Researcher: The target is an SKP1 component POZ domain-containing protein from Ochrophyta, possibly just one domain of it: MLHPNLQVSKEGDDFPVDIDVARMSELVKGMLDEDNDDDEDTEIPLPNVKAAVLRKVIEFCQHHKGEPMTEIEKPLKSARMGEVVQKWYADFVNVEQVLLFELILAANYMDIKPLLDLTCATVASMIKGKTPEEIRKNVQYCK

The starting design is a minibinder of 65 residues: MKLTKEEEKELRIYQANKIAEIIKKQFGLTDKEFEIAIKLFPFSVRVGHGEDYEDVLEDFLKSLQ

Co-folded model of the target and the binder:
């Protein structure tokens, strides 16, 4: 049985997370190692991450534990994310642009490389090789 | 020291521009594509800070020519 930790959002919401899932974040991993506590519920404050965003981040890390994401080739060989990563991951980033941007910032802040790669690749796929007209349609659709 | 909401918005725009640079480098964006990226991220920040979605969208679309 893994010892959970409590990730605490900007709003102060508590999210219990298994330690092996939490350690996907180098930021959280560093906090857990620095604490040197050998038992109890460790609170990990994440003041720069909104609760709604943190929930999505934890969802990503939990799924990644069971099915690691395909390494994203750079530069991208396809603008279709379903051709770049497994379907679950492509669906995970098929979200409104505001949330996608918040996920990028959270992945960078928490230092979660596969999440940062996925979200950055998604933005690249929206822009690379596209005309301004194509981008205009995509932004309006994702409202 | 606490940041005001306006200072927080400016910090997020700064962070967004840094991320656009990372994307350009890692995924090989052209200069034109990079210009779109640096306009797209502030759009998302402004909406996330409570600006009217339709007003911000109109500004972004105008910036694309």
């Amino acid at each position: 049985m893994l010892h959970p930790n409590l990730q605490v959002s900007k709003e102060g919401d508590d999210f219990p997370v298994d330690i092996d899932v939490a350690r996907m974040s180098e930021l959280v991993k560093g906090m857990l190692d620095e604490d040197n506590d050998d038992d109890e519920d460790t609170e990990i404050p994440l003041p720069n991450v909104k609760a709604a965003v943190l929930r999505k981040v934890i969802e990503f890390c939990q799924h990644h534990k069971g099915e690691p994401m395909t390494e994203i080739e750079k530069p991208l060989k396809s603008a279709r994310m379903g051709e770049v990563v497994q379907k679950w991951y492509a669906d995970f980033v098929n979200v409104e642009q505001v949330l996608l941007f918040e996920l990028i910032l959270a992945a960078n802040y928490m230092d979660i490389k596969p999440l940062l790669d996925l979200t950055c690749a998604t933005v690249a796929s929206m822009i690379k090789g596209k005309t301004p007209e194509e981008i205009r349609k995509n932004v309006q659709y994702c409202k | 020291m606490k940041l005001t909401k306006e200072e927080e918005k400016e910090l997020r725009i700064y962070q967004a521009n840094k991320i656009a640079e990372i994307i350009k480098k890692q995924f090989g964006l052209t200069d034109k594509e990079f210009e779109i990226a640096i306009k797209l991220f502030p759009f998302s920040v402004r909406v996330g800070h409570g600006e009217d979605y339709e007003d911000v969208l109109e500004d972004f679309l105008k910036s694309l020519q």

What does the site look like?

Modeller: It is mostly helical, with a hydrophobic surface that includes target Phe101, Val123, Ile127 and Val139, and charged residues such as Lys74, Glu102 and Lys128. All three binder helices contact it. The structures and outcomes we discuss are all computed, with no experimental confirmation.

Researcher: Should a binder carrying p.Glu33Phe, p.Ala37Asn and p.Phe60Gln bind worse than the starting design?

Modeller: Yes, it is predicted to be far worse, with no reliable pose. Originally, binder Glu33 lies against target Ile127 and Lys128 and hydrogen-bonds to the Gly129 backbone. Binder Ala37 grazes target Ile127, and binder Phe60 covers target Ile135 and Val139. Losing that hydrogen bond or placing amides against hydrophobic residues could each cost something.

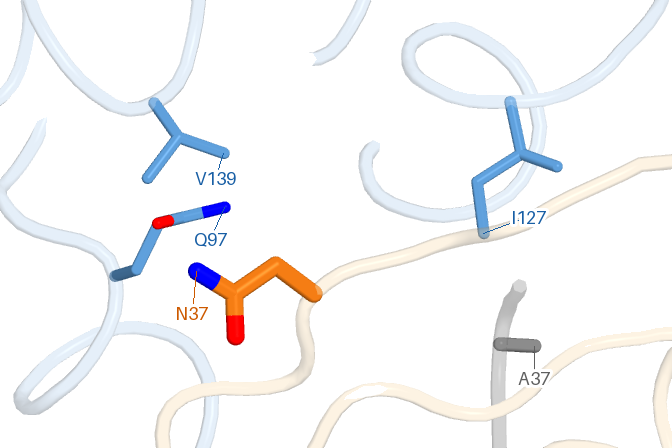
The p.Ala37Asn mutation is laid onto the earlier pose, with the old side chain gray, the new one orange, and target Gln97, Ile127 and Val139 blue. Only one of the repeated predictions is pictured each time, with dashes for its possible hydrogen bonds; the text follows the consensus of the predictions, so the two can differ.

Researcher: Is the mutant with p.Phe27Val, p.Ile36Tyr and p.Leu40Met predicted to be the better binder?

Modeller: No, predicted far worse, and its placement is uncertain. In the starting design, Phe27 on helix 1 nestles among target Lys74, Leu76, Cys120, Ala121 and Ala124, a space valine probably cannot fill. Binder Ile36 and Leu40 both meet target Ile127, so their replacements may share the blame.

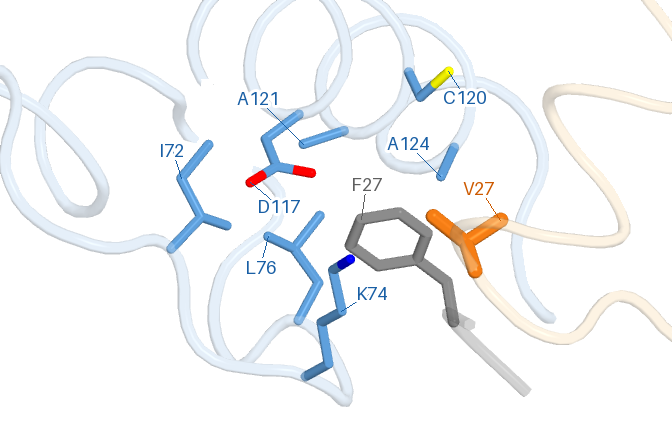
The p.Phe27Val mutation is shown with target Lys74, Leu76, Cys120, Ala121 and Ala124.

Researcher: Are p.Glu33Trp and p.Ile36Phe likely to hurt the interaction?

Modeller: Yes, they are expected to hurt it badly, and no dependable complex emerges. Tryptophan cannot accept the hydrogen bond that binder Glu33 takes from target Gly129. Phenylalanine may also be too bulky where binder Ile36 meets target Ile127 and Ile135.

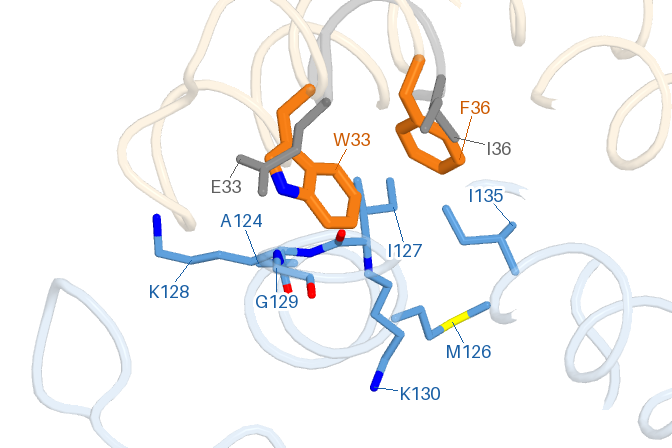
Both p.Glu33Trp and p.Ile36Phe are laid onto the earlier pose near target Ile127, Lys128, Gly129 and Ile135.

Researcher: Is the mutant with p.Arg12Met, p.Leu57Phe and p.Leu61Pro worth pursuing for binding?

Modeller: No, it is predicted to bind worse and cannot be placed with confidence. Methionine gives up the salt bridge from binder Arg12 to target Glu102. The two original leucines on helix 3 rest against target Arg136, Val139 and Gln140, and proline could distort that helix, though the effects cannot be separated.

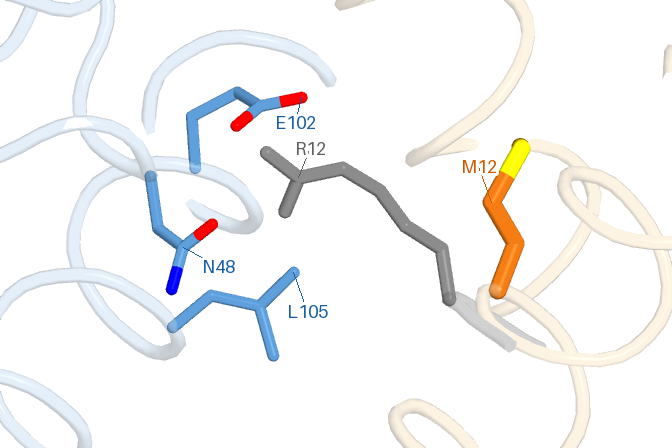
The p.Arg12Met mutation is laid onto the earlier pose beside target Asn48, Glu102 and Leu105.

Researcher: Should p.Ile38Val, p.Ser44Leu and p.Gly48Leu together bind worse than the starting design?

Modeller: No, the prediction is better binding, making this the best design so far. Binder Gly48 hardly reaches target Val98, whereas Leu48 contacts target Val98, Phe101 and Glu102. Binder Leu44 replaces a small polar group against target Phe101, and binder position 38 has no stable contact either way. Added hydrophobic burial plausibly outweighs the losses, which include binder Arg12's salt bridge.

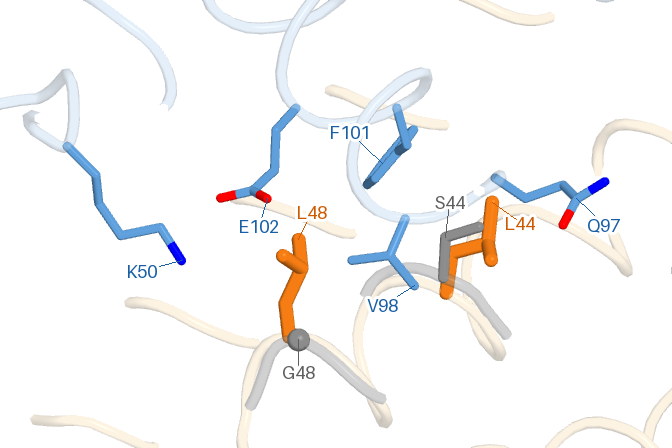
Both p.Gly48Leu and p.Ser44Leu appear with target Gln97, Val98, Phe101 and Glu102.

Researcher: On that background, is the mutant with p.Glu33Lys and p.Val45Ala predicted to be the better binder?

Modeller: No, predicted far worse, without a trustworthy pose. Lysine would put a positive charge beside target Lys128 and remove the hydrogen bond to target Gly129. Alanine also offers less surface than binder Val45 to target Phe101.

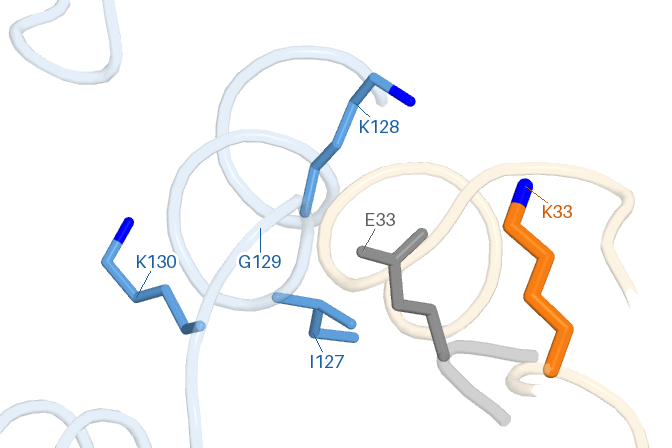
The p.Glu33Lys mutation is laid onto the earlier pose by target Ile127, Lys128, Gly129 and Lys130.

Researcher: Is p.Asp52Ser likely to hurt the interaction?

Modeller: No, predicted binding stays about the same, and the mutation is not kept. Neither side chain in this binder loop holds a contact with the target. Elsewhere, a backbone hydrogen bond from binder Phe27 to target Lys128 disappears without evident cost.

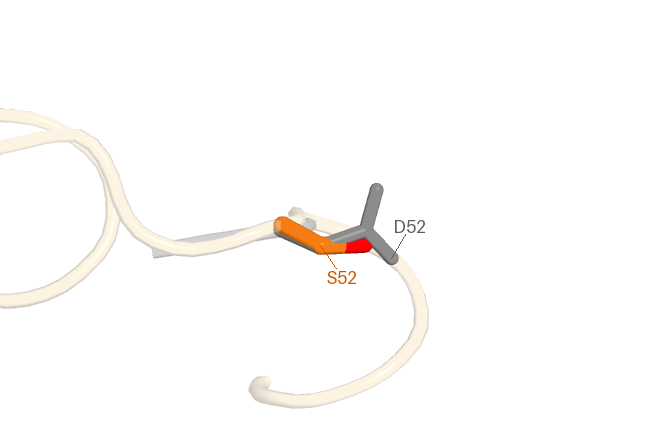
The p.Asp52Ser mutation is shown with no target residue close enough to draw.

Researcher: Is the combination of p.Glu54Met, p.Leu57Met and p.Leu64Val worth pursuing?

Modeller: No, its modelled binding is worse. Binder position 54 loses its salt bridge with target Lys143, Met57 keeps target Val139 but lets go of target Gln140, and the shorter Val64 only brushes target Pro132. Together these probably loosen helix 3.

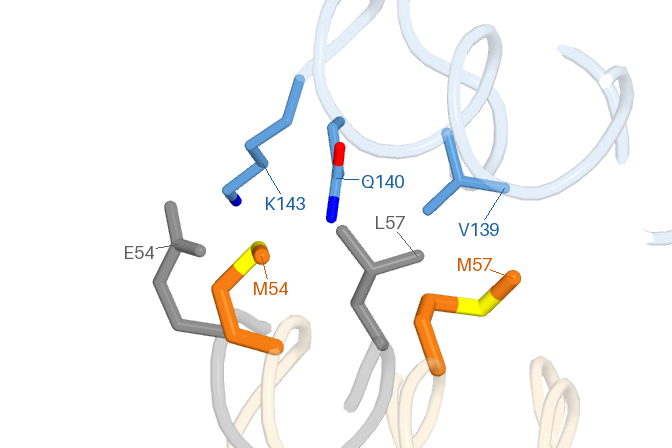
Both p.Leu57Met and p.Glu54Met appear with target Val139, Gln140 and Lys143.

Researcher: Should the mutant with p.Leu40Phe and p.Asp52Ser bind worse than the best design so far?

Modeller: No, it is expected to bind better, and both mutations carry forward. Binder Leu40 has no persistent contact at this stage, while the larger Phe40 reaches target Gln97. Ser52 still makes no contact and is neutral alone, so the phenylalanine likely supplies the gain.

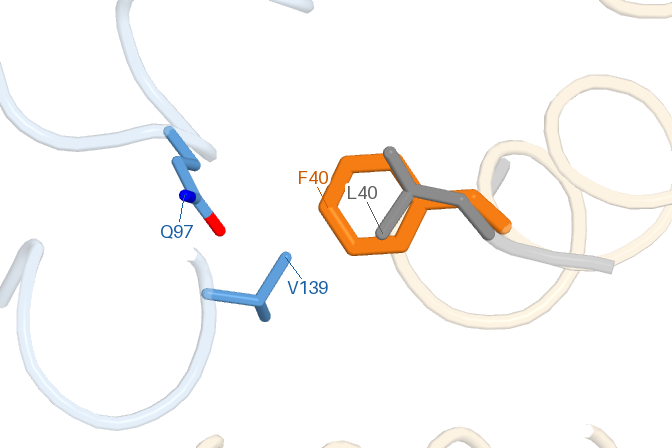
The p.Leu40Phe mutation is shown with target Gln97 and Val139.

Researcher: Are p.Ile22Val and p.Ala37Trp predicted to give a better binder?

Modeller: No, predicted far worse. Binder Val22 loses a faint contact with target Asn108, while Trp37 presses against target Val123 and Ile127. Despite some new contacts, binder Gly28 loses its backbone hydrogen bond to target Lys128, and binder Ile36 leaves target Ile127. The large ring may wedge its neighbours away.

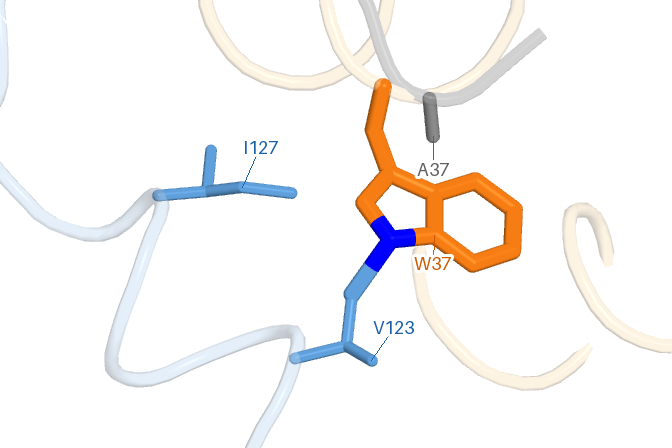
The p.Ala37Trp mutation appears beside target Val123 and Ile127.

Researcher: Is p.Val45Ala alone likely to hurt the interaction?

Modeller: Yes, it is predicted to hurt. Binder Ala45 still touches target Phe101, and binder Phe41 gains target Ile104, but alanine presumably covers the target's ring less fully. The larger drop when it is paired with p.Glu33Lys suggests that lysine adds harm, although the backgrounds differ.

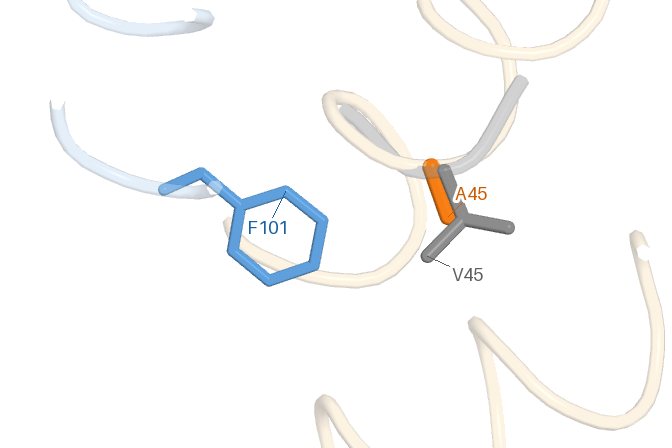
The p.Val45Ala mutation is shown with target Phe101.

Researcher: Is p.Gln26Asp worth pursuing?

Modeller: Not for binding, which is predicted to be essentially unchanged. Binder Gln26 skims target Lys74 and Asp117. Aspartate forms a salt bridge with the former but sits near the negative charge of the latter, so attraction and repulsion may cancel. The glutamine stays.

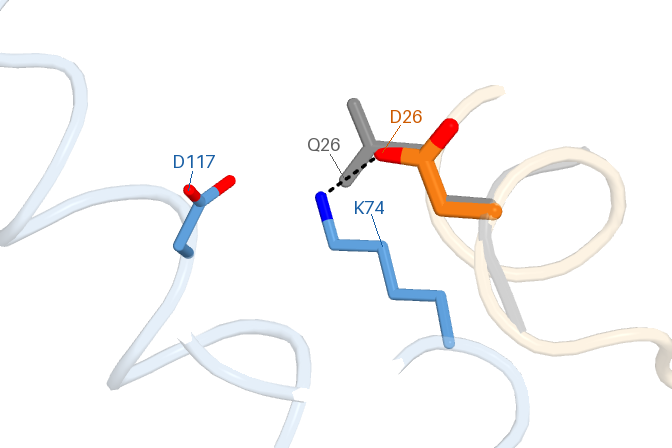
The p.Gln26Asp mutation appears with target Lys74 and Asp117.

Researcher: Should the p.Val56Ala mutant bind worse than the best design so far?

Modeller: No, computed binding is better, and it is kept. Neither residue at this helix 3 position steadily touches the target, yet binder Phe40, Phe41 and Tyr53 gain contacts with target Met126, Ile104 and Lys143, respectively. A smaller side chain may let the helices settle differently, but direct contacts do not explain the gain.

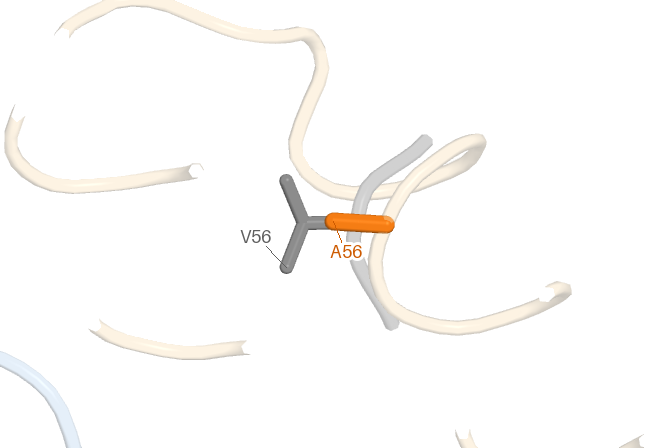
The p.Val56Ala mutation is shown with no target residue near enough to draw.

Researcher: Is the mutant with p.Lys9Phe, p.Ala16Gly and p.Ile36Thr predicted to be the better binder?

Modeller: Yes, predicted better, so all three carry forward. Their own contacts do not show why: binder position 9 has no lasting partner, Gly16 retreats from target Phe101, and Thr36 keeps target Ile127 but loses target Ile135. The benefit may be indirect, since binder Glu8 gains a salt bridge with target Lys10, binder Phe43 meets target Val139, and binder Tyr53 hydrogen-bonds to that valine's backbone.

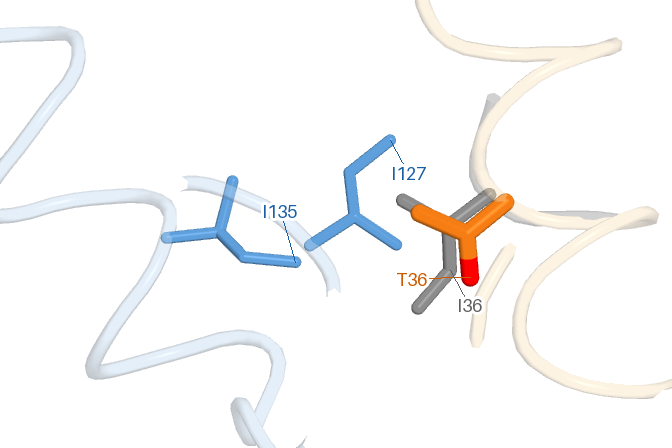
The p.Ile36Thr mutation appears with target Ile127 and Ile135.

Researcher: Are p.Glu8Met, p.Phe27Gln and p.Glu33Tyr likely to hurt the interaction?

Modeller: Yes, the predicted harm is large, and the pose becomes uncertain. Binder Glu8 and Glu33 form salt bridges with target Lys10 and Lys128, which uncharged replacements cannot maintain. Glutamine also seems ill suited to the largely hydrophobic pocket around binder Phe27. Any of these could contribute.

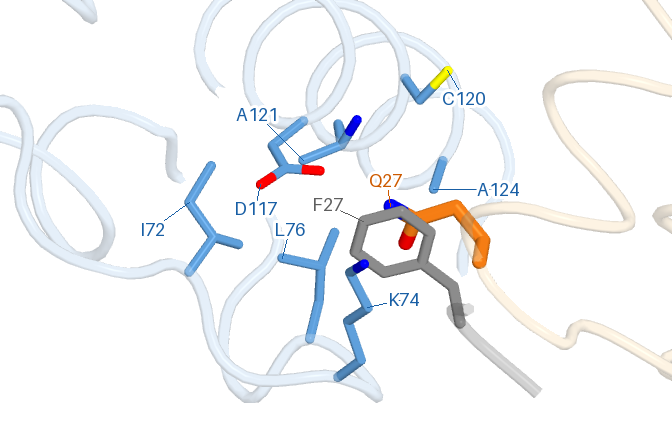
The p.Phe27Gln mutation is shown among target Lys74, Leu76, Cys120, Ala121 and Ala124.

Researcher: Is the mutant with p.Glu10Gln, p.Gln26Asp and p.Lys32Glu worth pursuing?

Modeller: Not for binding, as the prediction is comparable, so none is kept. Binder positions 10 and 32 have no consistent contact before or after. Binder Asp26 again pairs with target Lys74 while approaching target Asp117, which fits the same trade-off between charges.

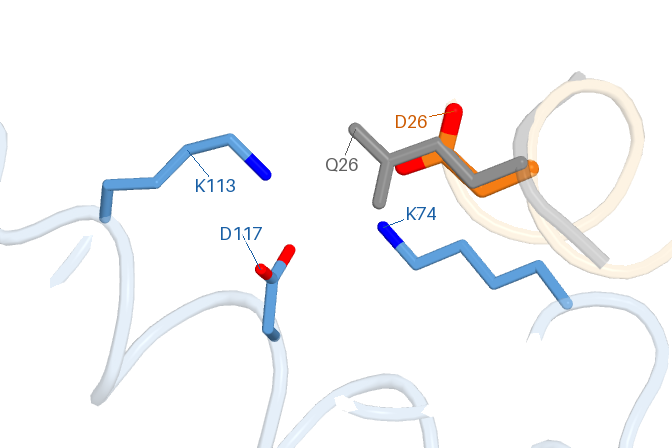
The p.Gln26Asp mutation appears with target Lys74, Lys113 and Asp117.

Researcher: Should p.Glu8Tyr, p.Leu44Val and p.Leu61Gln together bind worse than the best design so far?

Modeller: Yes, far worse in the prediction, with no convincing pose. Tyrosine removes the charge that pairs with target Lys10, valine shortens the side chain lying on target Gln97 and Phe101, and glutamine replaces a leucine resting on target Arg136. Their individual shares are unknown.

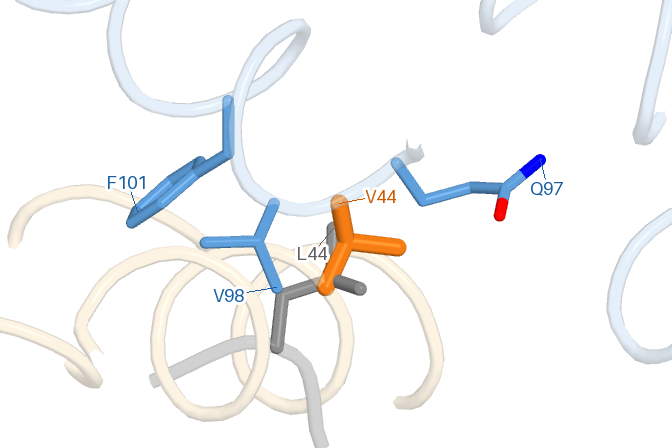
The p.Leu44Val mutation is laid onto the earlier pose near target Gln97, Val98 and Phe101.

Researcher: Which design comes out best overall?

Modeller: The one carrying p.Lys9Phe, p.Ala16Gly, p.Ile36Thr, p.Ile38Val, p.Leu40Phe, p.Ser44Leu, p.Gly48Leu, p.Asp52Ser and p.Val56Ala. It has a confidently modelled interface and is predicted to bind far better than the start. Its sequence is: MKLTKEEEFELRIYQGNKIAEIIKKQFGLTDKEFETAVKFFPFLVRVLHGESYEDALEDFLKSLQ

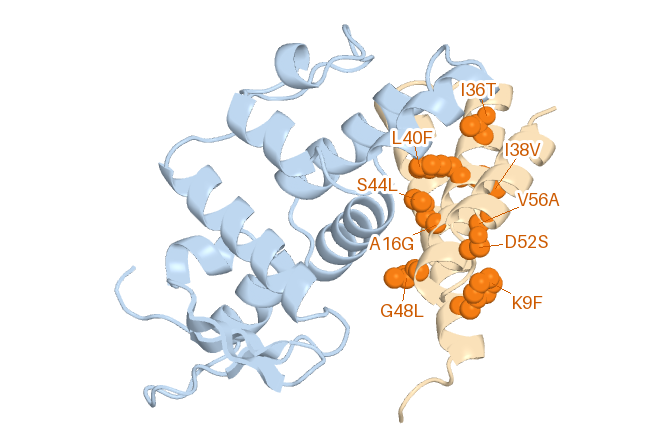
The whole final complex shows the target in pale blue and the binder in pale orange, with side chains that differ from the start as orange spheres.

Researcher: What does this target want from a binder?

Modeller: The predictions favor broad hydrophobic coverage. On helix 1, binder Ile19 and Ile23 accompany an aromatic Phe27, which sits by target Leu76, Cys120 and Ala124. On helix 2, they favor Phe40 and Phe41 against target Val123, and aliphatic Leu44, Val45 and Leu48 around target Val98 and Phe101. Helix 3 adds Leu57, Phe60, Leu61 and Leu64 along the target stretch from Pro132 to Gln140.

They also favor binder glutamates at 8, facing target Lys10, and at 33, facing target Lys128 and the Gly129 backbone. Small residues suit binder position 56 and, in combination, 16 and 36.

They discourage trimming binder Val45, enlarging Ala37, placing aromatics at 36, and replacing Phe27 or Glu33, although only the first is isolated by a single mutation. An added salt bridge at binder position 26, next to a like charge, brings no predicted benefit.